Mutating a minibinder against a Deinococcus helix-turn-helix protein

The starting design is a helical minibinder of 84 residues: SSSLERAYRMLAQLIEEVIARSSRESSIPLKFVMVMLRHAHERGLSRRALARIVRRLERVMRRLGMLTRRYRRALRRIRRRIRA

Its target is a helix-turn-helix domain-containing protein from Deinococcus, or possibly one domain of it: MKSIPPLSTACPAIVPELLDSKQAAQLLNIGRNQVYELAHCGRLPHIKLGQRLRFPRTALLRWIEQEMAI

Backbone model:
Amino acid sequence: MKSIPPLSTACPAIVPELLDSKQAAQLLNIGRNQVYELAHCGRLPHIKLGQRLRFPRTALLRWIEQEMAI
Amino acid sequence: SSSLERAYRMLAQLIEEVIARSSRESSIPLKFVMVMLRHAHERGLSRRALARIVRRLERVMRRLGMLTRRYRRALRRIRRRIRA
Repeated sequence: MKSIPPLSTACPAIVPELLDSKQAAQLLNIGRNQVYELAHCGRLPHIKLGQRLRFPRTALLRWIEQEMAI
Repeated sequence: SSSLERAYRMLAQLIEEVIARSSRESSIPLKFVMVMLRHAHERGLSRRALARIVRRLERVMRRLGMLTRRYRRALRRIRRRIRA
């Protein structure tokens, strides 16, 4: 790890590889309800772990690039 | 309508320009706005859908500190096209 800021934390923020709905909403700058809506209609990649949804970060980024491309 | 199609093209061009001027990390929500816009185009453009996307873009740009006077003017032009 390189040197850290004096007060806040030991290392740069590590973005989790498997996001919960709040983290996915923050990444996309949308509401949590919208994340659930997109996942429910099959438009947003996700994994179901029991009753919880998880959003693989790399899958989300890859999906964004694919949907932007022709 | 041709007015909505023109607004779509103007909006897409604006989003691409803002992405090009943003950092790699900052561009993620902007890229998602582009995805939303393309999906709206595929479903058939509506005034309501385009207006929602303009509001979302404006909010993202404001959060990123990118909502300059020039860009506010560009957004106003697009809104006028949506209503034409």

The binder's second helix forms most of the interface, laying I28, K31, F32, M34, V35, R38 and H39 along a largely hydrophobic surface that includes target L27, L28, W63, I64 and M68. Its third helix meets the loop around target N29. All structures are computed, and each change in binding reflects how a structure prediction model rates the variant's interface, not a measurement.

Round 1. Binder E25 grazes target R57, while binder F32 nestles among target L28, I30, L38 and W63. What do E25R and F32M do?

Result: The variant scores below the starting design, which remains the baseline. It has no reliable modelled placement. Methionine may fill the hydrophobic patch less well than a ring, or the new arginine may repel target R57.

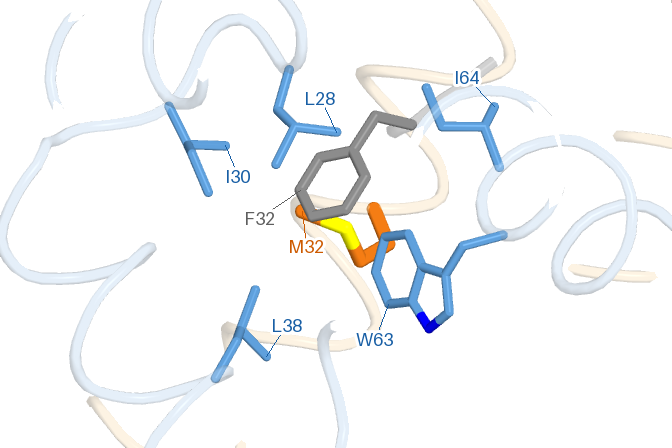
F32M beside target L28, I30, L38, W63 and I64, with the old side chain gray, the new one orange and target residues blue. Here and below, any dashes link polar atoms that lie close in one sampled model; some don't hold up in repeat predictions, and the text doesn't count them.

Round 2. Binder I19, in the first helix, brushes target M68, and binder R43 lies near the target's own R43. How do I19T and R43I fare?

Result: Computed binding goes down, and the binder's position becomes uncertain. Any relief of charge repulsion may be outweighed by polar threonine unsettling the helical bundle.

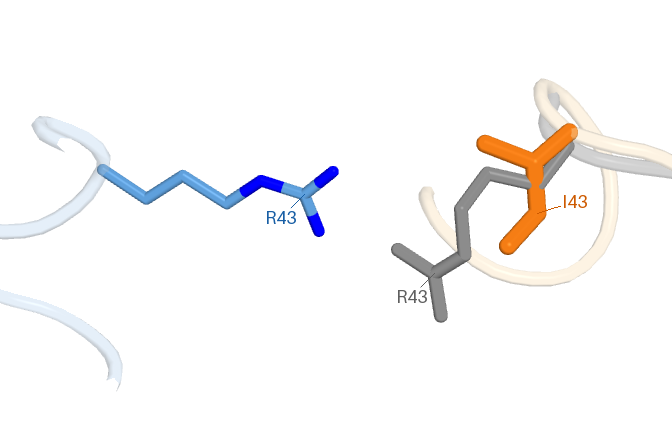
R43I near target R43, overlaid on the earlier design's pose.

Round 3. Binder H39 rests on target W63 and hydrogen-bonds to target E67. What if H39F accompanies F32V, at the ring lying against target L28, I30, L38 and W63?

Result: The pair is predicted to impair binding, and no dependable complex emerges. Valine is probably too short for the patch, and phenylalanine cannot make histidine's hydrogen bond, so either could be responsible.

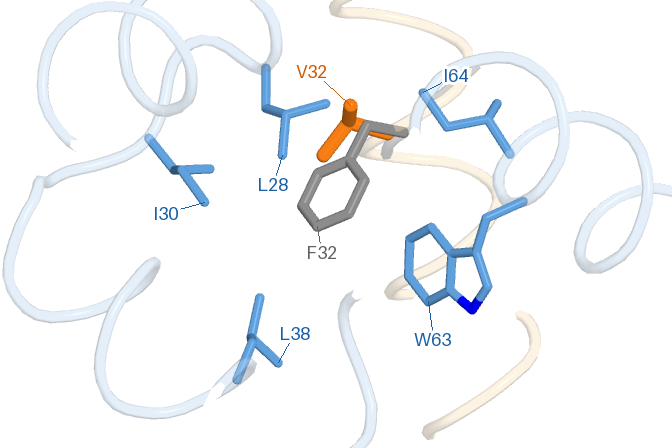
F32V among target L28, I30, L38, W63 and I64, overlaid on the earlier pose.

Round 4. Binder I28 touches target L27 and L61, while binder H39 and R63 hydrogen-bond to target E67 and N29, respectively. What follows from I28M, H39F and R63L?

Result: This design is predicted to bind worse. Its contacts cannot be assigned with confidence, but removing hydrogen-bond donors opposite polar target residues is a plausible cost.

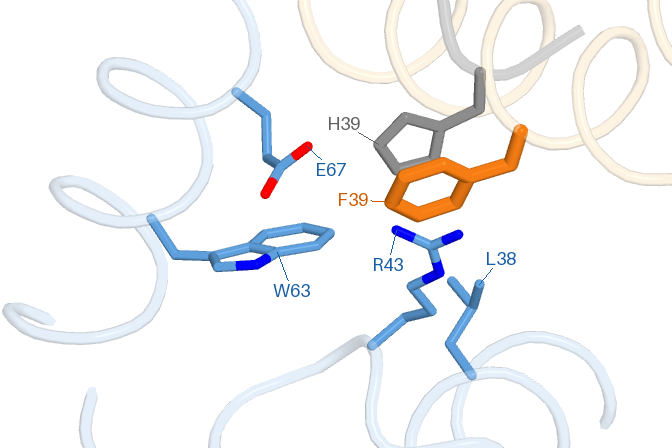
H39F with target L38, R43, W63 and E67.

Round 5. Binder M34 lies against target M68, and binder H39 meets target W63 and E67. What happens with M34A and H39W?

Result: Computed binding goes up sharply, and both mutations enter the baseline. Binder W39 contacts target L38, R43 and W63 and keeps the hydrogen bond to E67, while binder A34 only skims target M68. Binder V35 trades target W63 for M68, and binder R38 now bonds to the target's E67 backbone. Tryptophan probably helps by combining a broad ring with an NH donor, which phenylalanine lacks, though the smaller residue at 34 may share the credit.

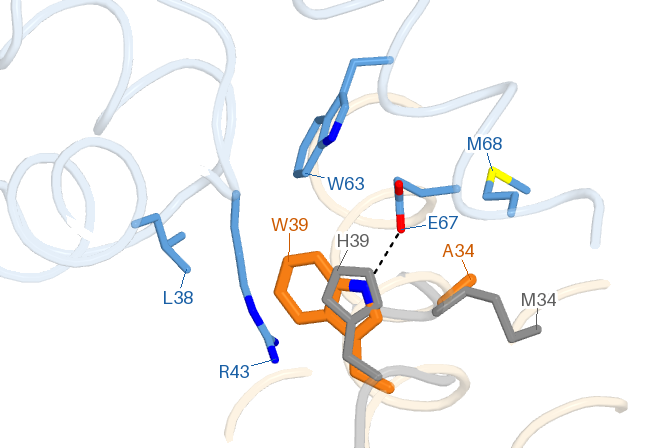
H39W and M34A with target L38, R43, W63, E67 and M68.

Round 6. Binder R38 holds target E67 through a salt bridge and a backbone hydrogen bond, and leans on target I70. Binder R59 has no regular partner. What is the effect of R38S and R59Y?

Result: The variant scores far below the baseline. Binder S38 keeps the backbone bond but loses the salt bridge and packing, and Y59 hardly reaches target N29. Elsewhere, binder I15 and A34 gain contact with target I70, and binder P29 with target N29, while binder R56 and V60 let go of target Q34 and N29. The lost charge pair is a likely cause.

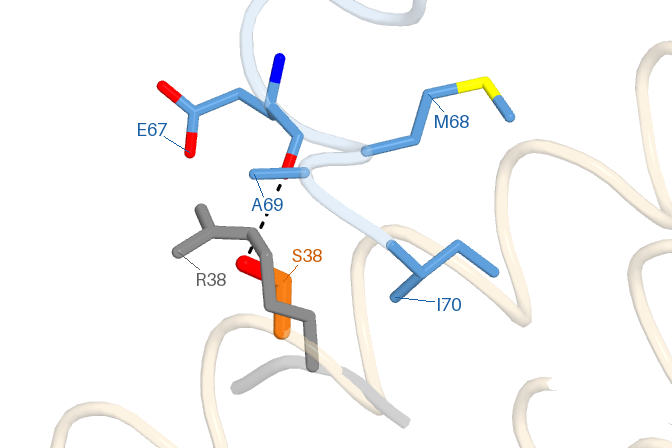
R38S with target E67, M68, A69 and I70.

Round 7. What about R38W and R59K, which put a large ring in place of the arginine paired with target E67 and keep the charge at the binder's unengaged position 59?

Result: They are predicted to impair binding severely, leaving no trustworthy placement. Since R59K is conservative, suspicion falls on tryptophan, which cannot form the salt bridge.

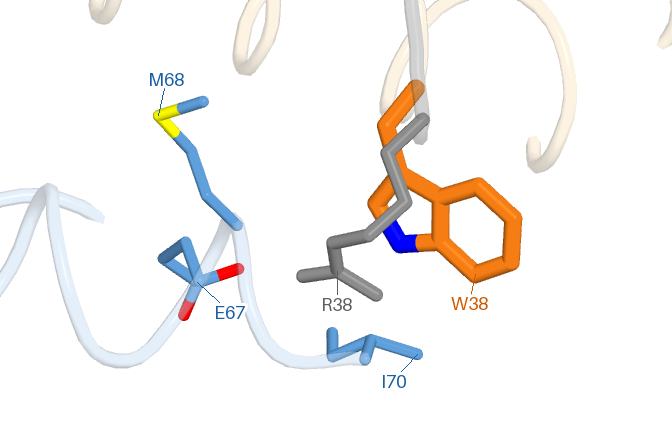
R38W with target E67, M68 and I70.

Round 8. Binder R38 faces the opposite charge of target E67, and binder R43 the like charge of target R43. How does the design respond to R38F and R43V?

Result: Computed binding drops steeply, and the docking is unresolved. Losing the partner for target E67 again offers an explanation, although R43V may contribute.

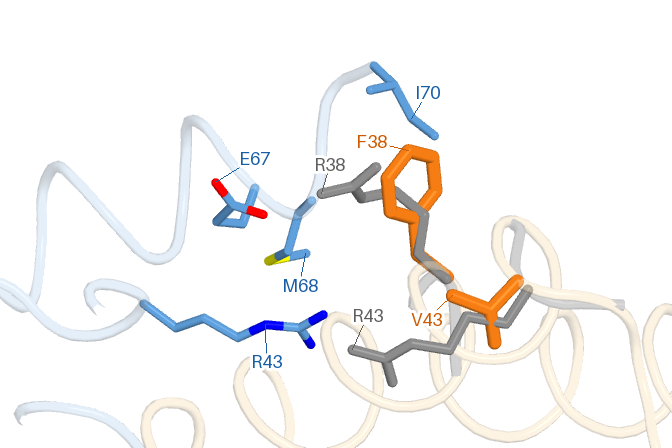
R38F and R43V with target R43, E67, M68 and I70, overlaid on the earlier pose.

Round 9. Binder K31 lies across target I64 and M68 and forms a salt bridge with E65. What does K31H do together with I28L, beside target L27 and L61, and R38Y, opposite target E67?

Result: The design is predicted to bind far worse, with no clear arrangement on the target. Neither histidine, usually neutral, nor tyrosine is likely to replace a long, positive side chain next to a glutamate.

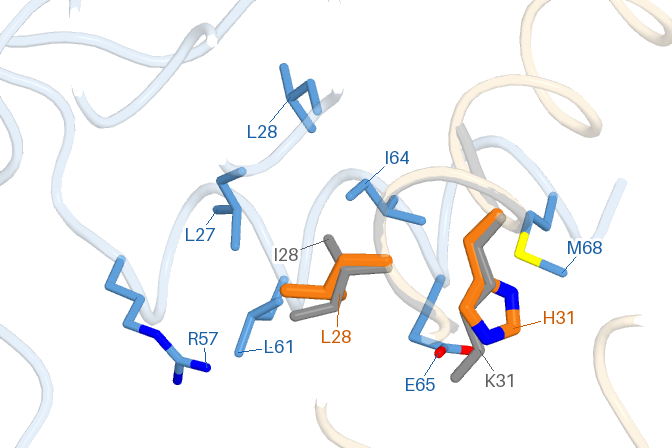
K31H and I28L with target residues including L27, L61, I64, E65 and M68, overlaid on the earlier pose.

Round 10. Binder E16 makes no lasting target contact, while binder V60 and R63 both touch target N29, the arginine with a hydrogen bond. What comes of E16R, V60S and R63K?

Result: The variant scores above the baseline and replaces it. Binder R16 hydrogen-bonds to the backbone of target I70, and binder S60 and K63 both hydrogen-bond to target N29. A hydroxyl plausibly suits that amide better than valine does, but the gain cannot be assigned to one mutation.

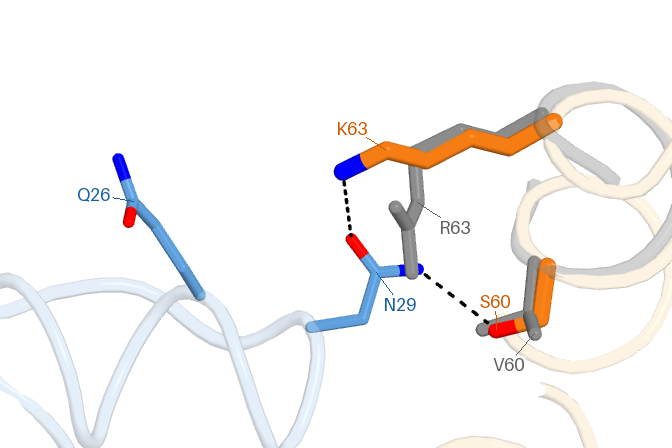
R63K and V60S with target Q26 and N29.

Round 11. Binder A12 just reaches target I70, and binder I28 sits against target L27 and L61. Where do A12E and I28K lead?

Result: Computed binding falls a long way, and the modelled complex is unreliable. Placing lysine's charge against leucines is probably costly, though the new glutamate may also matter.

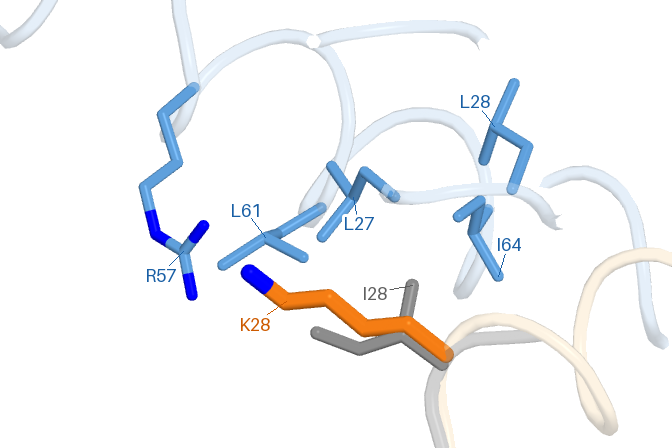
I28K with target L27, L28, R57, L61 and I64, overlaid on the earlier pose.

Round 12. Binder E42 lightly touches target R43. What if E42L is paired with I28F, enlarging the side chain against target L27 and L61?

Result: This variant is predicted to bind much worse. Binder F28 keeps those contacts and adds target L28, L60 and I64, binder F32 also reaches I64, and binder L42 has no stable partner. The extra contacts do not explain the decline. The ring may fit awkwardly, or the negative charge near target R43 may be missed.

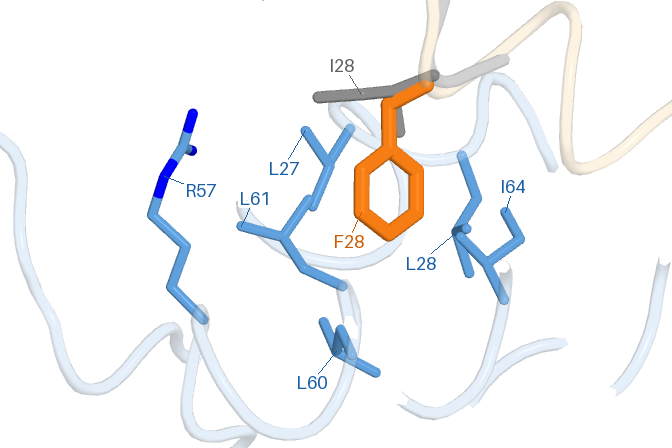
I28F with target L27, L28, R57, L60, L61 and I64.

Round 13. Binder K31 spans target I64, E65 and M68, and binder R43 still neighbors target R43. What do K31A and R43L change?

Result: The design scores well below the baseline. Binder A31 retains only target M68, and L43 makes no steady contact. The likeliest cost is the loss of lysine's double role, with its stem on hydrophobic residues and its tip paired with target E65. However, every variant replacing binder R43 has also scored lower.

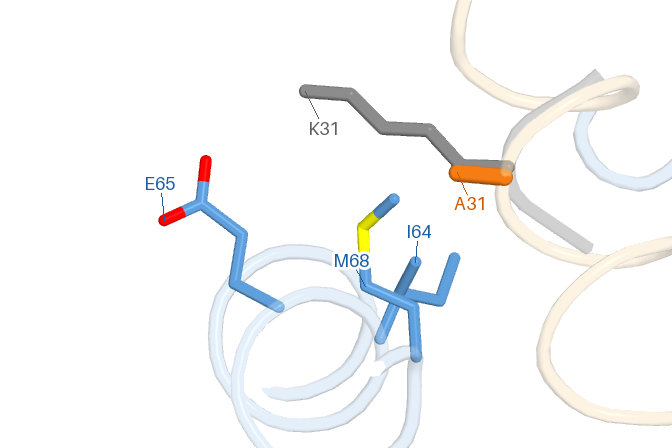
K31A with target I64, E65 and M68.

Round 14. Binder R16 bonds to the backbone of target I70. How does R16H fare alongside I28F, at the contact with target L27 and L61?

Result: Together they are predicted to impair binding greatly. Binder H16 loses the bond and merely grazes target M68, while binder F28 and F32 gain the same contacts as in round 12. A second large decline suggests that phenylalanine suits position 28 poorly, although it is never tested alone.

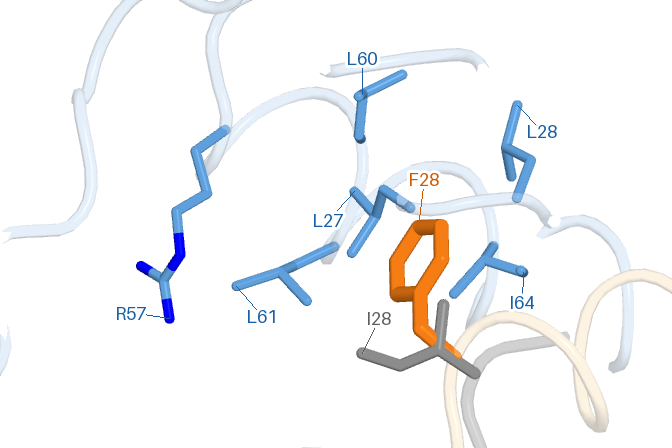
I28F amid target L27, L28, R57, L60, L61 and I64.

Round 15. Binder S1, at the chain's start, and Y71, in the fourth helix, have no regular target contacts, and binder Y8 brushes target I70. What happens with S1M, Y8F and Y71V?

Result: Computed binding goes down markedly. None of the new residues engages the target, and binder W39 and R56 lose their hydrogen bonds to target E67 and the N29 backbone. Altered packing within the binder may be shifting the interface from a distance.

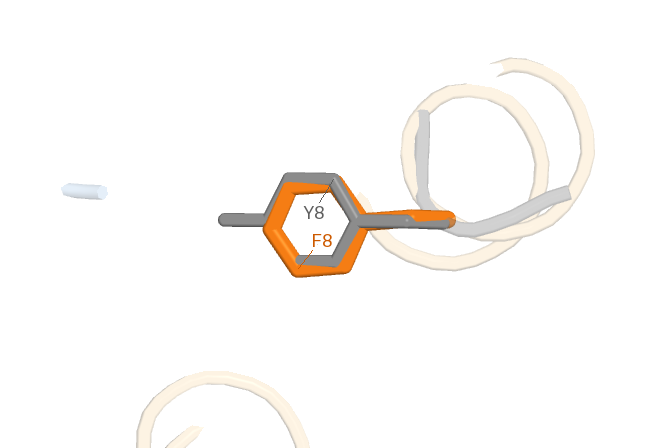
Y8F, with the old binder laid onto the new pose and no target residue near enough to draw.

Round 16. In the binder's third helix, R56 hydrogen-bonds to the backbone of target N29, and L64 has no consistent target contact. What is the effect of R56N and L64V?

Result: The pair is predicted to improve binding and joins the baseline. Neither new residue steadily touches the target. Binder K63 moves its hydrogen bond to the backbone of target Q26 and now rests against N29, while binder F32 loses touch with target L38. The helix may settle more comfortably, but the contacts give no clear explanation.

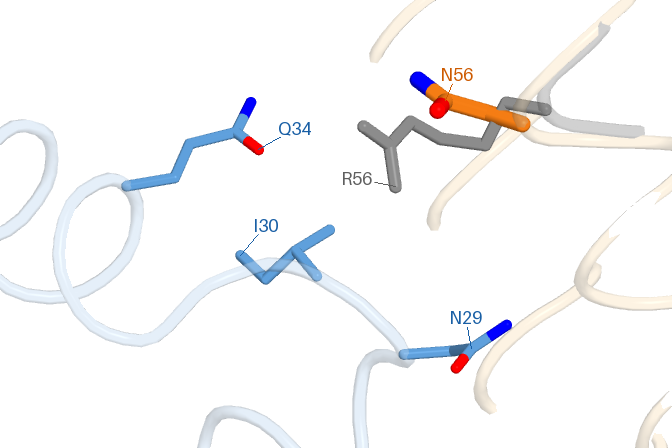
R56N with target N29, I30 and Q34.

Round 17. Binder K31 pairs with target E65 and covers I64 and M68, while binder W39 contacts target L38, R43 and W63 and bonds to E67. What do K31L and W39Y do?

Result: The variant scores far below the baseline and cannot be placed with confidence. Leucine gives up the charge, and tyrosine may not match tryptophan's breadth or donor geometry, so either could account for the fall.

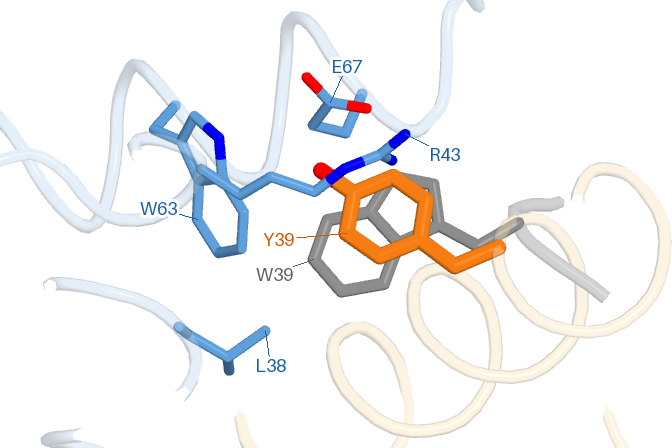
W39Y with target L38, R43, W63 and E67.

The best design comes from round 16, carries E16R, M34A, H39W, R56N, V60S, R63K and L64V, and is predicted to bind far better than the start through a confidently modelled interface: SSSLERAYRMLAQLIREVIARSSRESSIPLKFVAVMLRWAHERGLSRRALARIVRNLERSMRKVGMLTRRYRRALRRIRRRIRA

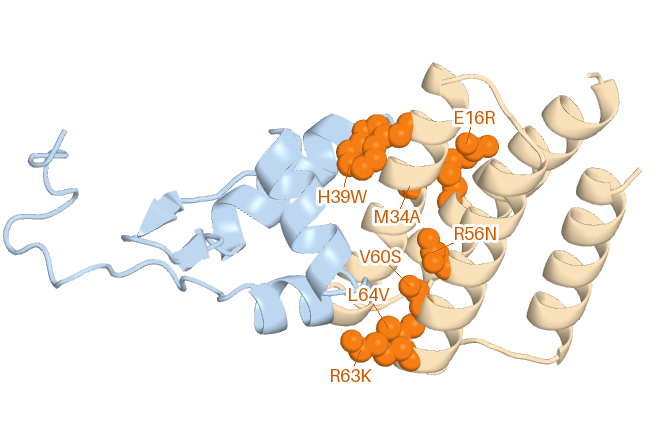
The final complex, with the target pale blue, the binder pale orange and side chains that differ from the start as orange spheres.

What does this target want from a binder? The mutations always come in groups, so lessons about single positions are inferences. The predictions favor a second helix with a hydrophobic face: isoleucine at 28 against target L27 and L61, phenylalanine at 32 against target L28, I30 and W63, and compact A34 and V35 beside target M68. At binder position 39 they favor tryptophan, which packs broadly while donating a hydrogen bond to target E67. Long, positive side chains at 31 and 38 complete that face by pairing with target E65 and E67.

At the edges, the predictions favor polar residues, with binder S60 and K63 near target N29 and Q26, and binder R16 beside target I70. They argue against removing the salt bridges, replacing F32 with a smaller or more flexible residue, putting a charge or a ring at 28, and treating aromatics at 39 as interchangeable. Hydrophobic replacements for binder R43 appear only in lower-scoring variants, and even residues with little target contact may matter to predicted binding.